A nanobody against 2-dehydro-3-deoxy-D-gluconate 5-dehydrogenase, edit by edit

The target is 2-dehydro-3-deoxy-D-gluconate 5-dehydrogenase from the Terrabacteria group, and the sequence shown may be one domain of it. The binder is a nanobody. Every statement about binding here is a forecast drawn from modelled structures; poses and outcomes alike were computed, and none was measured.

Target sequence: MFTKNFALEMAPYGILANAIAPGGIITAGTSNLSADGAADEQMKAMLEKFARQIPLGRMGNLDDIGKVAVFLASQAADYMTGSLVVVDGGRLLA

Starting nanobody: DVQLVESGGGLVQPGGSLRLSCAASESIIRNHLIAWYRQGPGEQRELVAVILVNGGTPYADSVKGRFTISRDNAKNMVYLLMSNLRPEDTAVYYCNRGSRGPWGQGTQVTVSS

Computed backbone of the complex, before any changes:
């Protein structure tokens, strides 16, 4: 609710406010697991199974989020304020 | 590295519920995946549930639908809510940054009538 309230407060000043809700994103902490031994195999298997449940068929990455952030900062989003943009490969639909 | 501290275990009847807690620094909770593992007597440590930094909560098939992992960044905590517990869930439960670093003492969960 913070984003919607802030967007309303800032709109008279011409300031836009939007938010991104990421899901299923692999980060640097997750990427470090690929260098490990046996415990890494359980984690890899679980993450691969999890990725198969995502409708787009893969885990997201930070670049997937960054592209949306660039869009929200661009002129293409000039009539958007107070929006929550879910970026999760469809995971919540599955 | 700073060790994660487990708590919340206990004795519970089959079908019961417990919530385990994993305490760590703000930096660890915010910036790393956190995983719950368990180890029964004479068994190898089993990965049970993972909470990813910015989403996703994968589960082992043995606990899916019964266990829920969550994160509270304001309290620097990760939780494992265990519901509909069964005797085969009896184990010492550990939280860890994906099997990195030293393991804590864990928290004992015993499911027995």
């Amino acid at each position: 609710m913070f984003t919607k309230n802030f967007a309303l407060e800032m709109a008279p000043y011409g300031i836009l406010a939007n938010a991104i809700a990421p899901g299923g994103i692999i980060t640097a902490g997750t990427s470090n697991l690929s260098a490990d031994g046996a415990a890494d195999e359980q984690m890899k298997a679980m993450l691969e199974k999890f990725a198969r449940q995502i409708p787009l068929g893969r885990m997201g990455n930070l670049d997937d989020i960054g592209k949306v952030a660039v869009f929200l900062a661009s002129q293409a989003a000039d009539y958007m304020t107070g929006s929550l943009v879910v970026v999760d490969g469809g995971r919540l639909l599955a | 590295d700073v060790q994660l501290v487990e708590s919340g275990g206990g004795l519970v009847q089959p079908g019961g519920s417990l919530r385990l807690s994993c305490a760590a620094s703000e930096s660890i909770i915010r910036n790393h995946l956190i995983a719950w593992y368990r180890q029964g007597p004479g068994e190898q440590r089993e990965l049970v549930a993972v909470i990813l930094v910015n989403g996703g909560t994968p589960y082992a098939d043995s606990v899916k639908g019964r266990f829920t992992i969550s994160r509270d960044n304001a309290k620097n905590m990760v939780y494992l809510l265990m519901s509909n517990l069964r005797p085969e869930d009896t184990a010492v439960y550990y939280c860890n940054r994906g099997s990195r670093g030293p393991w804590g003492q864990g928290t004992q969960v015993t499911v027995s009538s």

Residues are numbered sequentially along each chain, so the numbers may differ from standard antibody schemes.

In its modelled pose, the starting nanobody laid its second CDR loop and neighboring framework over a largely greasy patch of the target. The binder's Val50 sat on the target's Met43, Leu52 on Phe50 and Met59, Val53 on Thr27, and Pro58 on Met46 and Phe50. Leu47 covered Gln42, Met43 and Met46. From the first CDR, Leu33 met the target's Thr30; from the third, Ser99 touched Ala39 and Arg100 touched Asn32. The polar part was smaller: backbone hydrogen bonds from the binder's Arg45 and Leu47 to the target's Gln42, and a salt bridge from Asp61 to Lys49. This design was the first template.

Introducing leucine 33 to phenylalanine, valine 50 to tryptophan and tyrosine 59 to valine into the binder was predicted to lower its affinity for the target. In the template, Leu33 rested on the target's Thr30 and Val50 on Met43, while Tyr59 only grazed Met46. The variant's modelled pose was too uncertain to show what replaced them. Two larger aromatic side chains may have been too bulky for this surface, but the edits were not separated. The template stayed.

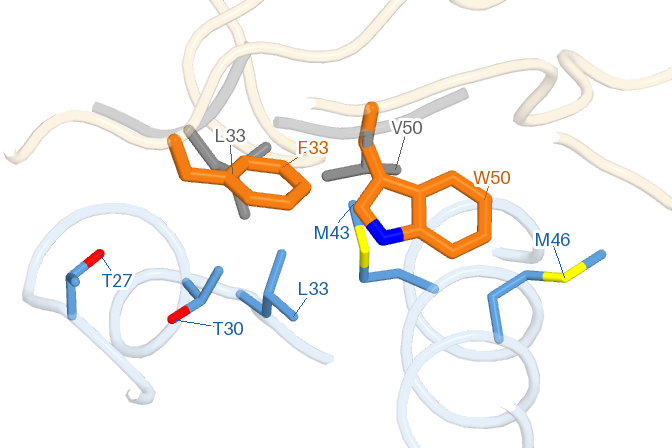
Leucine 33 to phenylalanine and valine 50 to tryptophan, with the target's Thr27, Thr30, Leu33, Met43 and Met46; old side chains are gray, new ones orange and target residues blue. Throughout, dashed lines are the polar contacts of just the one model drawn; the discussion ignores those that don't recur across predictions.

Leucine 52 to phenylalanine, glycine 55 to glutamine and proline 58 to tryptophan yielded a binder that, by prediction, gripped the target about as firmly as the template. Phe52 left the target's Phe50 and Met59 for Met46 and Leu47. Gln55 made only glancing contacts around Gly23 to Ile25, and Trp58 kept Met46 but gave up Phe50. The binder's Tyr37 gained a hydrogen bond to the target's Asp40, while Asp61 lost its salt bridge with Lys49. Gains and losses plausibly offset each other, and the template was kept.

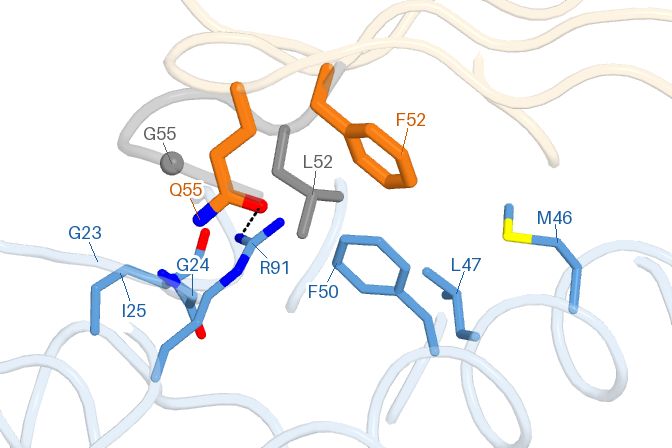
Leucine 52 to phenylalanine and glycine 55 to glutamine, with the target's Gly23, Gly24, Ile25, Met46, Leu47, Phe50 and Arg91.

Serine 99 to alanine likely left complex formation unaffected, according to the prediction. Both side chains rested on the target's Ala39. With alanine, the backbone at 99 also formed a hydrogen bond to Ser34, and Arg100 moved against the target's Leu33. The small edit probably changed too little of the buried surface to matter by itself. The template did not change.

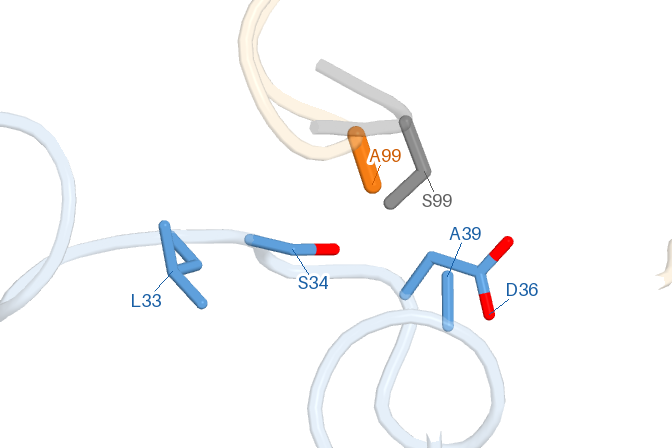
Serine 99 to alanine, with the target's Leu33, Ser34, Asp36 and Ala39.

Once valine 53 to threonine and glycine 101 to glutamate were made, the binder was expected to grip the target about as tightly as the template did. Val53 had packed on the target's Thr27; Thr53 made a hydrogen bond to it instead. Position 101 had no steady contact with the target before or after. Elsewhere, the binder's His32 gained a hydrogen bond to Asn32 and Leu33 lost Thr30. Threonine is close to valine in size and can bond with a polar partner, which may be why the swap was tolerated. The template carried on unedited.

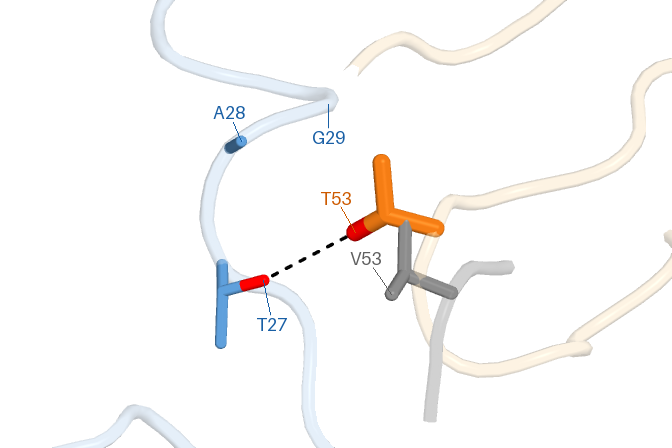
Valine 53 to threonine, with the target's Thr27, Ala28 and Gly29.

Under leucine 33 to threonine and proline 58 to tryptophan, the interface with the target was predicted to become weaker. The template had Leu33 on the target's Thr30 and Pro58 on Met46 and Phe50; the variant's pose was not settled enough to read its contacts. Tryptophan 58 had already appeared in a variant predicted to hold even, so suspicion falls on threonine 33, which is smaller and more polar than leucine. That remains an inference, since the pair was made together. The template was retained.

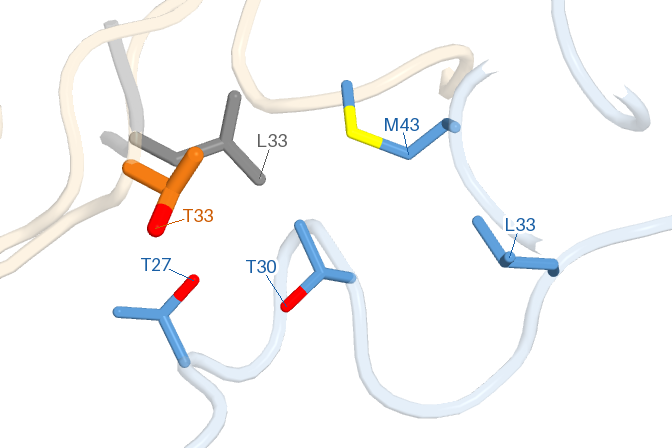
Leucine 33 to threonine, with the target's Thr27, Thr30, Leu33 and Met43.

For glycine 55 to arginine, glycine 56 to arginine and arginine 100 to glutamate against the template, the predicted binding advantage lay with the template. The glycines had only brushed the target, Gly55 at Gly24 and Gly56 at Phe50, while Arg100 had packed on Asn32. No dependable pose emerged for the variant. Two long, charged side chains beside the target's greasy Phe50 may have fitted poorly, though the edits cannot be judged one by one. The template held.

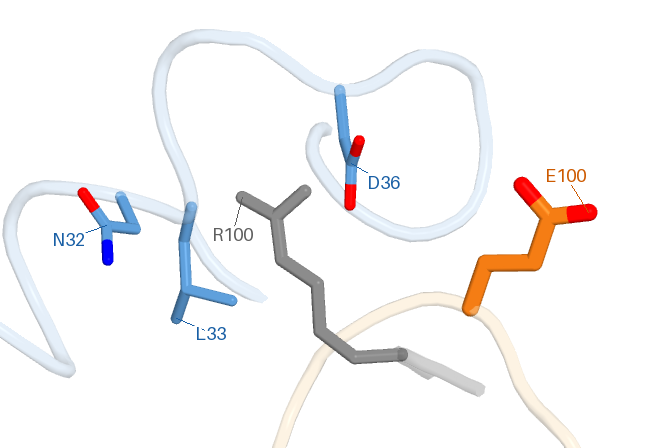
Arginine 100 to glutamate, the variant laid onto the earlier design's pose, with the target's Asn32, Leu33 and Asp36.

Introducing leucine 33 to glycine, threonine 57 to glutamate and arginine 100 to alanine into the binder was predicted to keep its affinity for the target about level. Gly33 merely skimmed the target's Gly29 and Thr30, Glu57 stayed at the edge of Phe50 as Thr57 had, and Ala100 lost the contact with Asn32. Arg100 therefore appeared dispensable in this setting, perhaps because its partner lay at the rim. The contacts do not explain why losing Leu33 cost nothing visible here. The template stood.

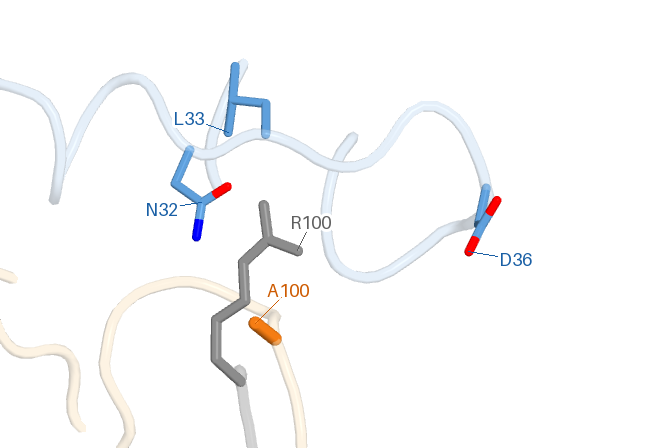
Arginine 100 to alanine, with the target's Asn32, Leu33 and Asp36.

Leucine 52 to asparagine, valine 53 to alanine and tyrosine 59 to glycine yielded a binder predicted to grip the target less firmly than the template. Leu52 had covered the target's Phe50 and Met59, Val53 had covered Thr27, and Tyr59 had grazed Met46. The variant's pose could not be trusted in detail. All these edits removed greasy or aromatic surface, a likely handicap against such a patch, but their shares are unknown. The template remained in place.

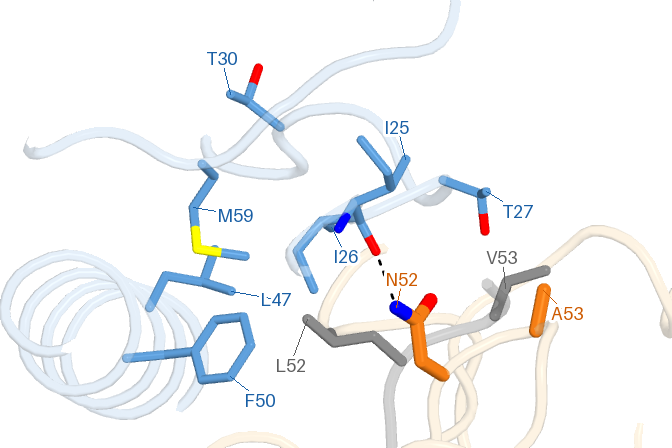
Leucine 52 to asparagine and valine 53 to alanine, with the target's Ile25, Ile26, Thr27, Thr30, Leu47, Phe50 and Met59.

Asparagine 54 to phenylalanine and glycine 98 to tryptophan likely favored complex formation, by the model's estimate. Asn54 had only skimmed Pro22, Gly23 and Ile25 of the target; Phe54 packed on Pro22 and Ile25. Gly98 had offered no side chain, whereas Trp98 packed on Ile26, Met43 and Leu47 and made a hydrogen bond to Asp40. The binder's Arg45 also gained a salt bridge with Asp36, though Leu33 lost Thr30. Large aromatic groups probably suited these greasy neighbors, but the two edits were not told apart. This variant became the template.

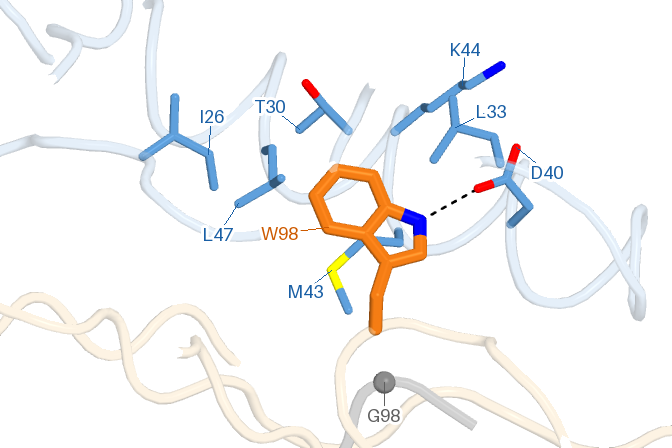
Glycine 98 to tryptophan, with the target's Ile26, Thr30, Leu33, Asp40, Met43, Lys44 and Leu47.

Once proline 58 to asparagine was made on that new template, the binder was expected to grip the target more loosely. Asn58 still lay on the target's Met46 and Phe50, as Pro58 had. Farther off, the backbone hydrogen bond from Arg45 to Gln42 and the Trp98 hydrogen bond to Asp40 disappeared. A polar amide is a poor match for a methionine and a phenylalanine, which may be the root of it. The edit was not carried forward.

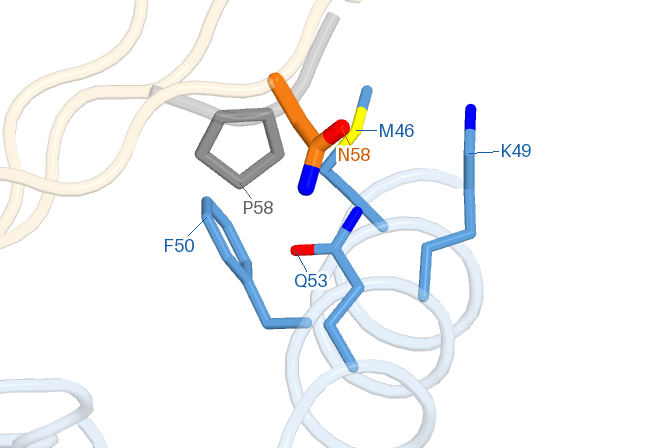
Proline 58 to asparagine, with the target's Met46, Lys49, Phe50 and Gln53.

Under phenylalanine 54 to methionine, glycine 56 to lysine and arginine 100 to glutamine, the interface with the target was predicted to become much weaker. Phe54 had been packed on the target's Pro22 and Ile25, while Gly56 and Arg100 made only marginal contacts, with Phe50 and with Gly29 and Asn32. The new pose was unreliable, so the contacts do not locate the damage. Losing the aromatic ring at 54 and adding a positive charge at 56 are both candidates. The template was left as it was.

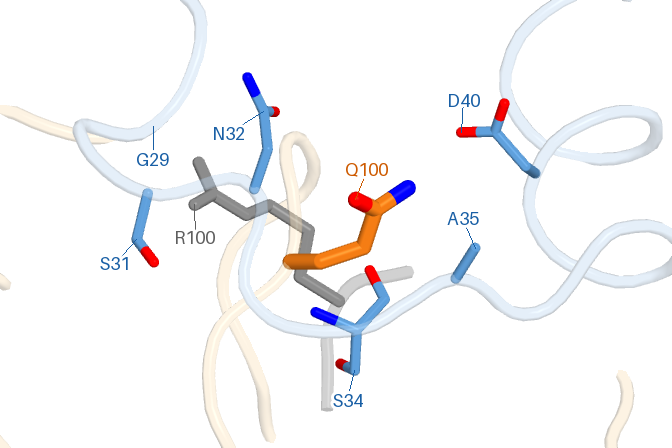
Arginine 100 to glutamine, with the target's Gly29, Ser31, Asn32, Ser34, Ala35 and Asp40.

Proline 58 to isoleucine, set against the template on predicted binding, came out as roughly a tie. Ile58 packed on the target's Met46 and Phe50 just as Pro58 had. One greasy side chain replaced another of similar size, which probably explains the small effect. The template still had proline at 58.

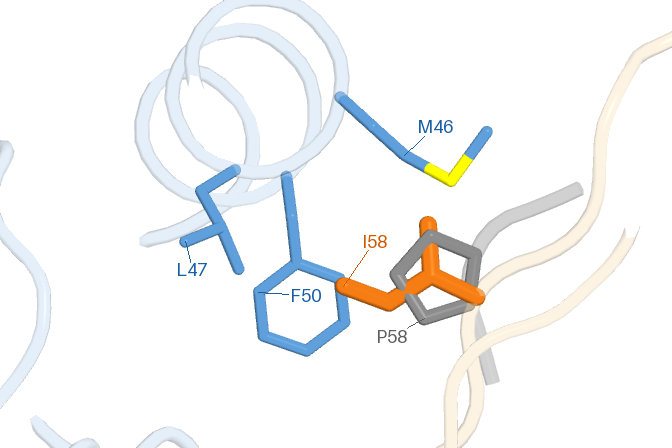
Proline 58 to isoleucine, with the target's Met46, Leu47 and Phe50.

Introducing glycine 56 to aspartate into the binder was predicted to raise its affinity for the target. Gly56 had barely met Phe50; Asp56 packed on it, and its side chain made a hydrogen bond to the backbone of the target's Gly24. Phe54 also reached Leu62, and Val50 reached Met46, while Leu52 lost Phe50. The new polar bond is the likeliest source of the gain, and here a single edit was responsible. Aspartate 56 joined the template.

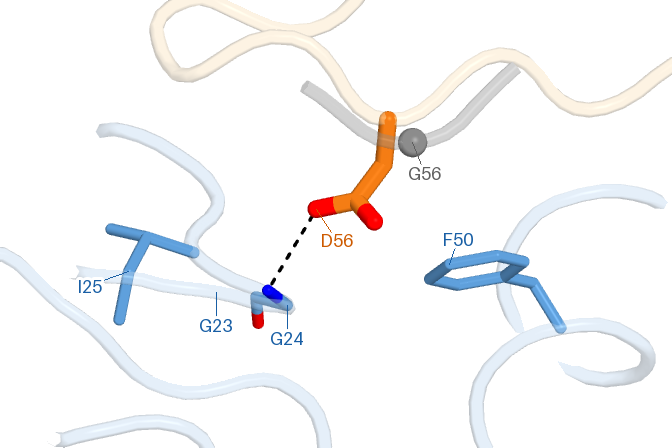
Glycine 56 to aspartate, with the target's Gly23, Gly24, Ile25 and Phe50.

Glycine 101 to threonine yielded a binder that was predicted to grip the target about as firmly as the template. Neither residue held a steady contact with the target. The binder's Asp56 did gain a salt bridge with Arg91, but no clear improvement in predicted binding came with it. With no contact of its own, Thr101 had little means of helping. Glycine 101 stayed in the template.

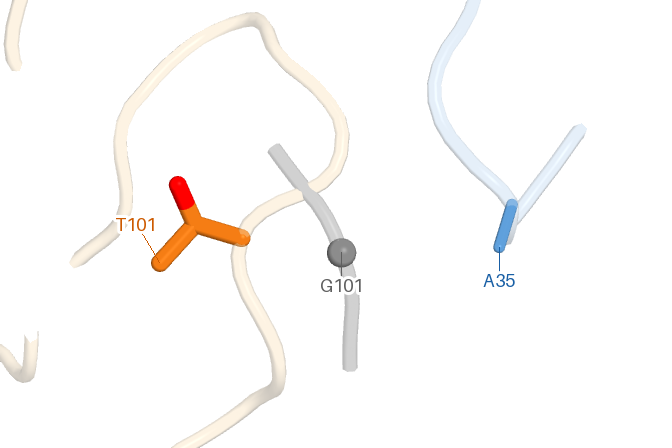
Glycine 101 to threonine, with the target's Ala35.

Proline 58 to isoleucine, serine 99 to alanine and glycine 101 to threonine, made together, likely favored complex formation, again as a prediction. Ile58 kept the target's Met46 and Phe50. Ser99 had only brushed Leu33, but Ala99 settled on Ala39 and Asp40, and Thr101 now packed on Asp36. Leu52 gained Gly24, while Val50 lost Met46. Each edit had looked roughly neutral alone, two of them on earlier templates, so the gain may come from the combination and cannot be assigned to one residue. All were carried forward in a new template.

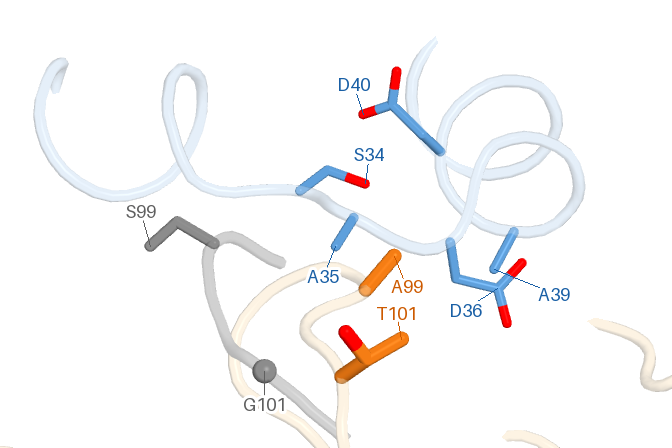
Serine 99 to alanine and glycine 101 to threonine, the old binder laid onto the variant's pose, with the target's Ser34, Ala35, Asp36, Ala39 and Asp40.

Once leucine 33 to glycine was made, the binder was expected to grip the target more loosely than the template did. Leu33 now packed on the target's Met43, and Gly33 only brushed Thr27. Tyr37 gained a hydrogen bond to the backbone of Ala39, but Trp98 lost the one to Asp40. Removing a greasy side chain from beside a methionine plausibly cost more here than in the earlier variant, which had no Trp98 bond to lose. Leucine 33 was kept.

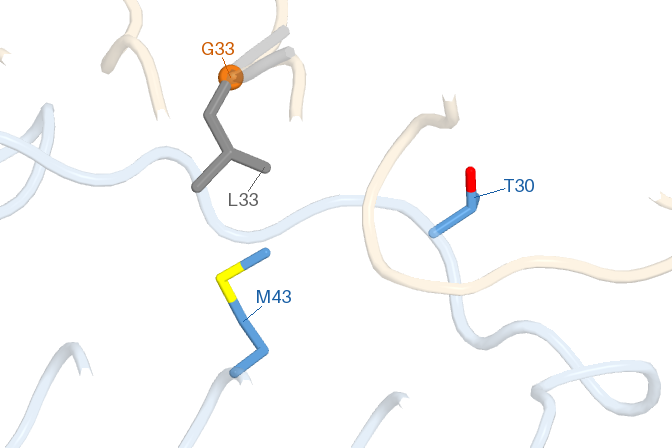
Leucine 33 to glycine, with the target's Thr30 and Met43.

Under leucine 52 to phenylalanine, the interface with the target was predicted to become weaker. Leu52 had packed on Gly24; Phe52 packed on Leu47, Phe50 and Met59 instead. That looks like ample greasy contact, so the contacts do not explain the loss. Leucine 52 remained in the template.

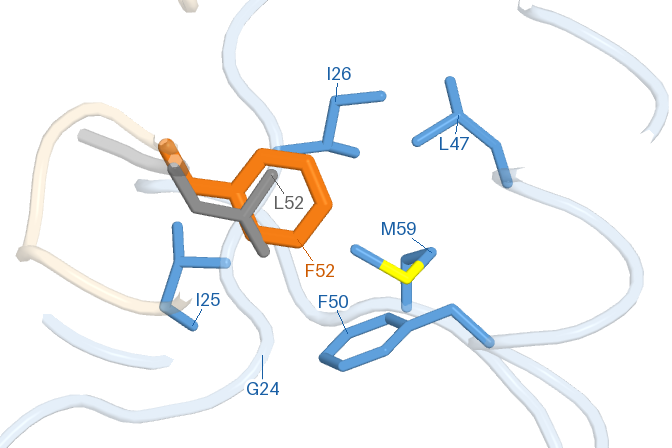
Leucine 52 to phenylalanine, with the target's Gly24, Ile25, Ile26, Leu47, Phe50 and Met59.

The overall best was therefore the template carrying phenylalanine 54, aspartate 56, isoleucine 58, tryptophan 98, alanine 99 and threonine 101. Its predicted binding was far better than the starting design's, and its modelled interface was confident.

Final nanobody: DVQLVESGGGLVQPGGSLRLSCAASESIIRNHLIAWYRQGPGEQRELVAVILVFGDTIYADSVKGRFTISRDNAKNMVYLLMSNLRPEDTAVYYCNRWARTPWGQGTQVTVSS

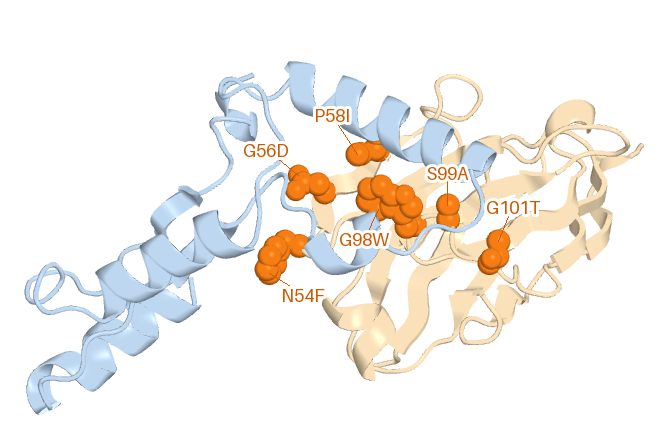
The whole final complex, target pale blue and binder pale orange, with the side chains that differ from the start as orange spheres.

For this target, the predictions favor a greasy binder surface pinned by a few well-placed polar contacts. At 54 and 98 they favor large aromatics, Phe54 against the target's Pro22, Ile25 and Leu62, and Trp98 against Met43 and Leu47 with a hydrogen bond to Asp40, although those edits arrived together. At 56 they favor aspartate, the clearest single gain; arginine and lysine there appeared only in losing combinations. Position 58 wants a greasy side chain such as proline or isoleucine over Met46 and Phe50, and asparagine was a poor substitute.

Leucine is the safer choice at 33 and 52. Glycine 33 passed in one early combination but cost binding once the interface had improved, and phenylalanine 52 followed the same course. Valine or threonine seems acceptable at 53. Alanine 99 and threonine 101 fit beside Ala39 and Asp36, but their benefit showed only in company with isoleucine 58. Position 100 tolerated alanine, so it seems a poor place to seek affinity.

The acidic Asp36 and basic Lys49 of the target are met by the binder's Arg45 and Asp61, pairings worth preserving though neither was tested by an edit. What to avoid is polar side chains over the methionines and Phe50, positive charge at 56, and the assumption that more greasy contact always means tighter predicted binding.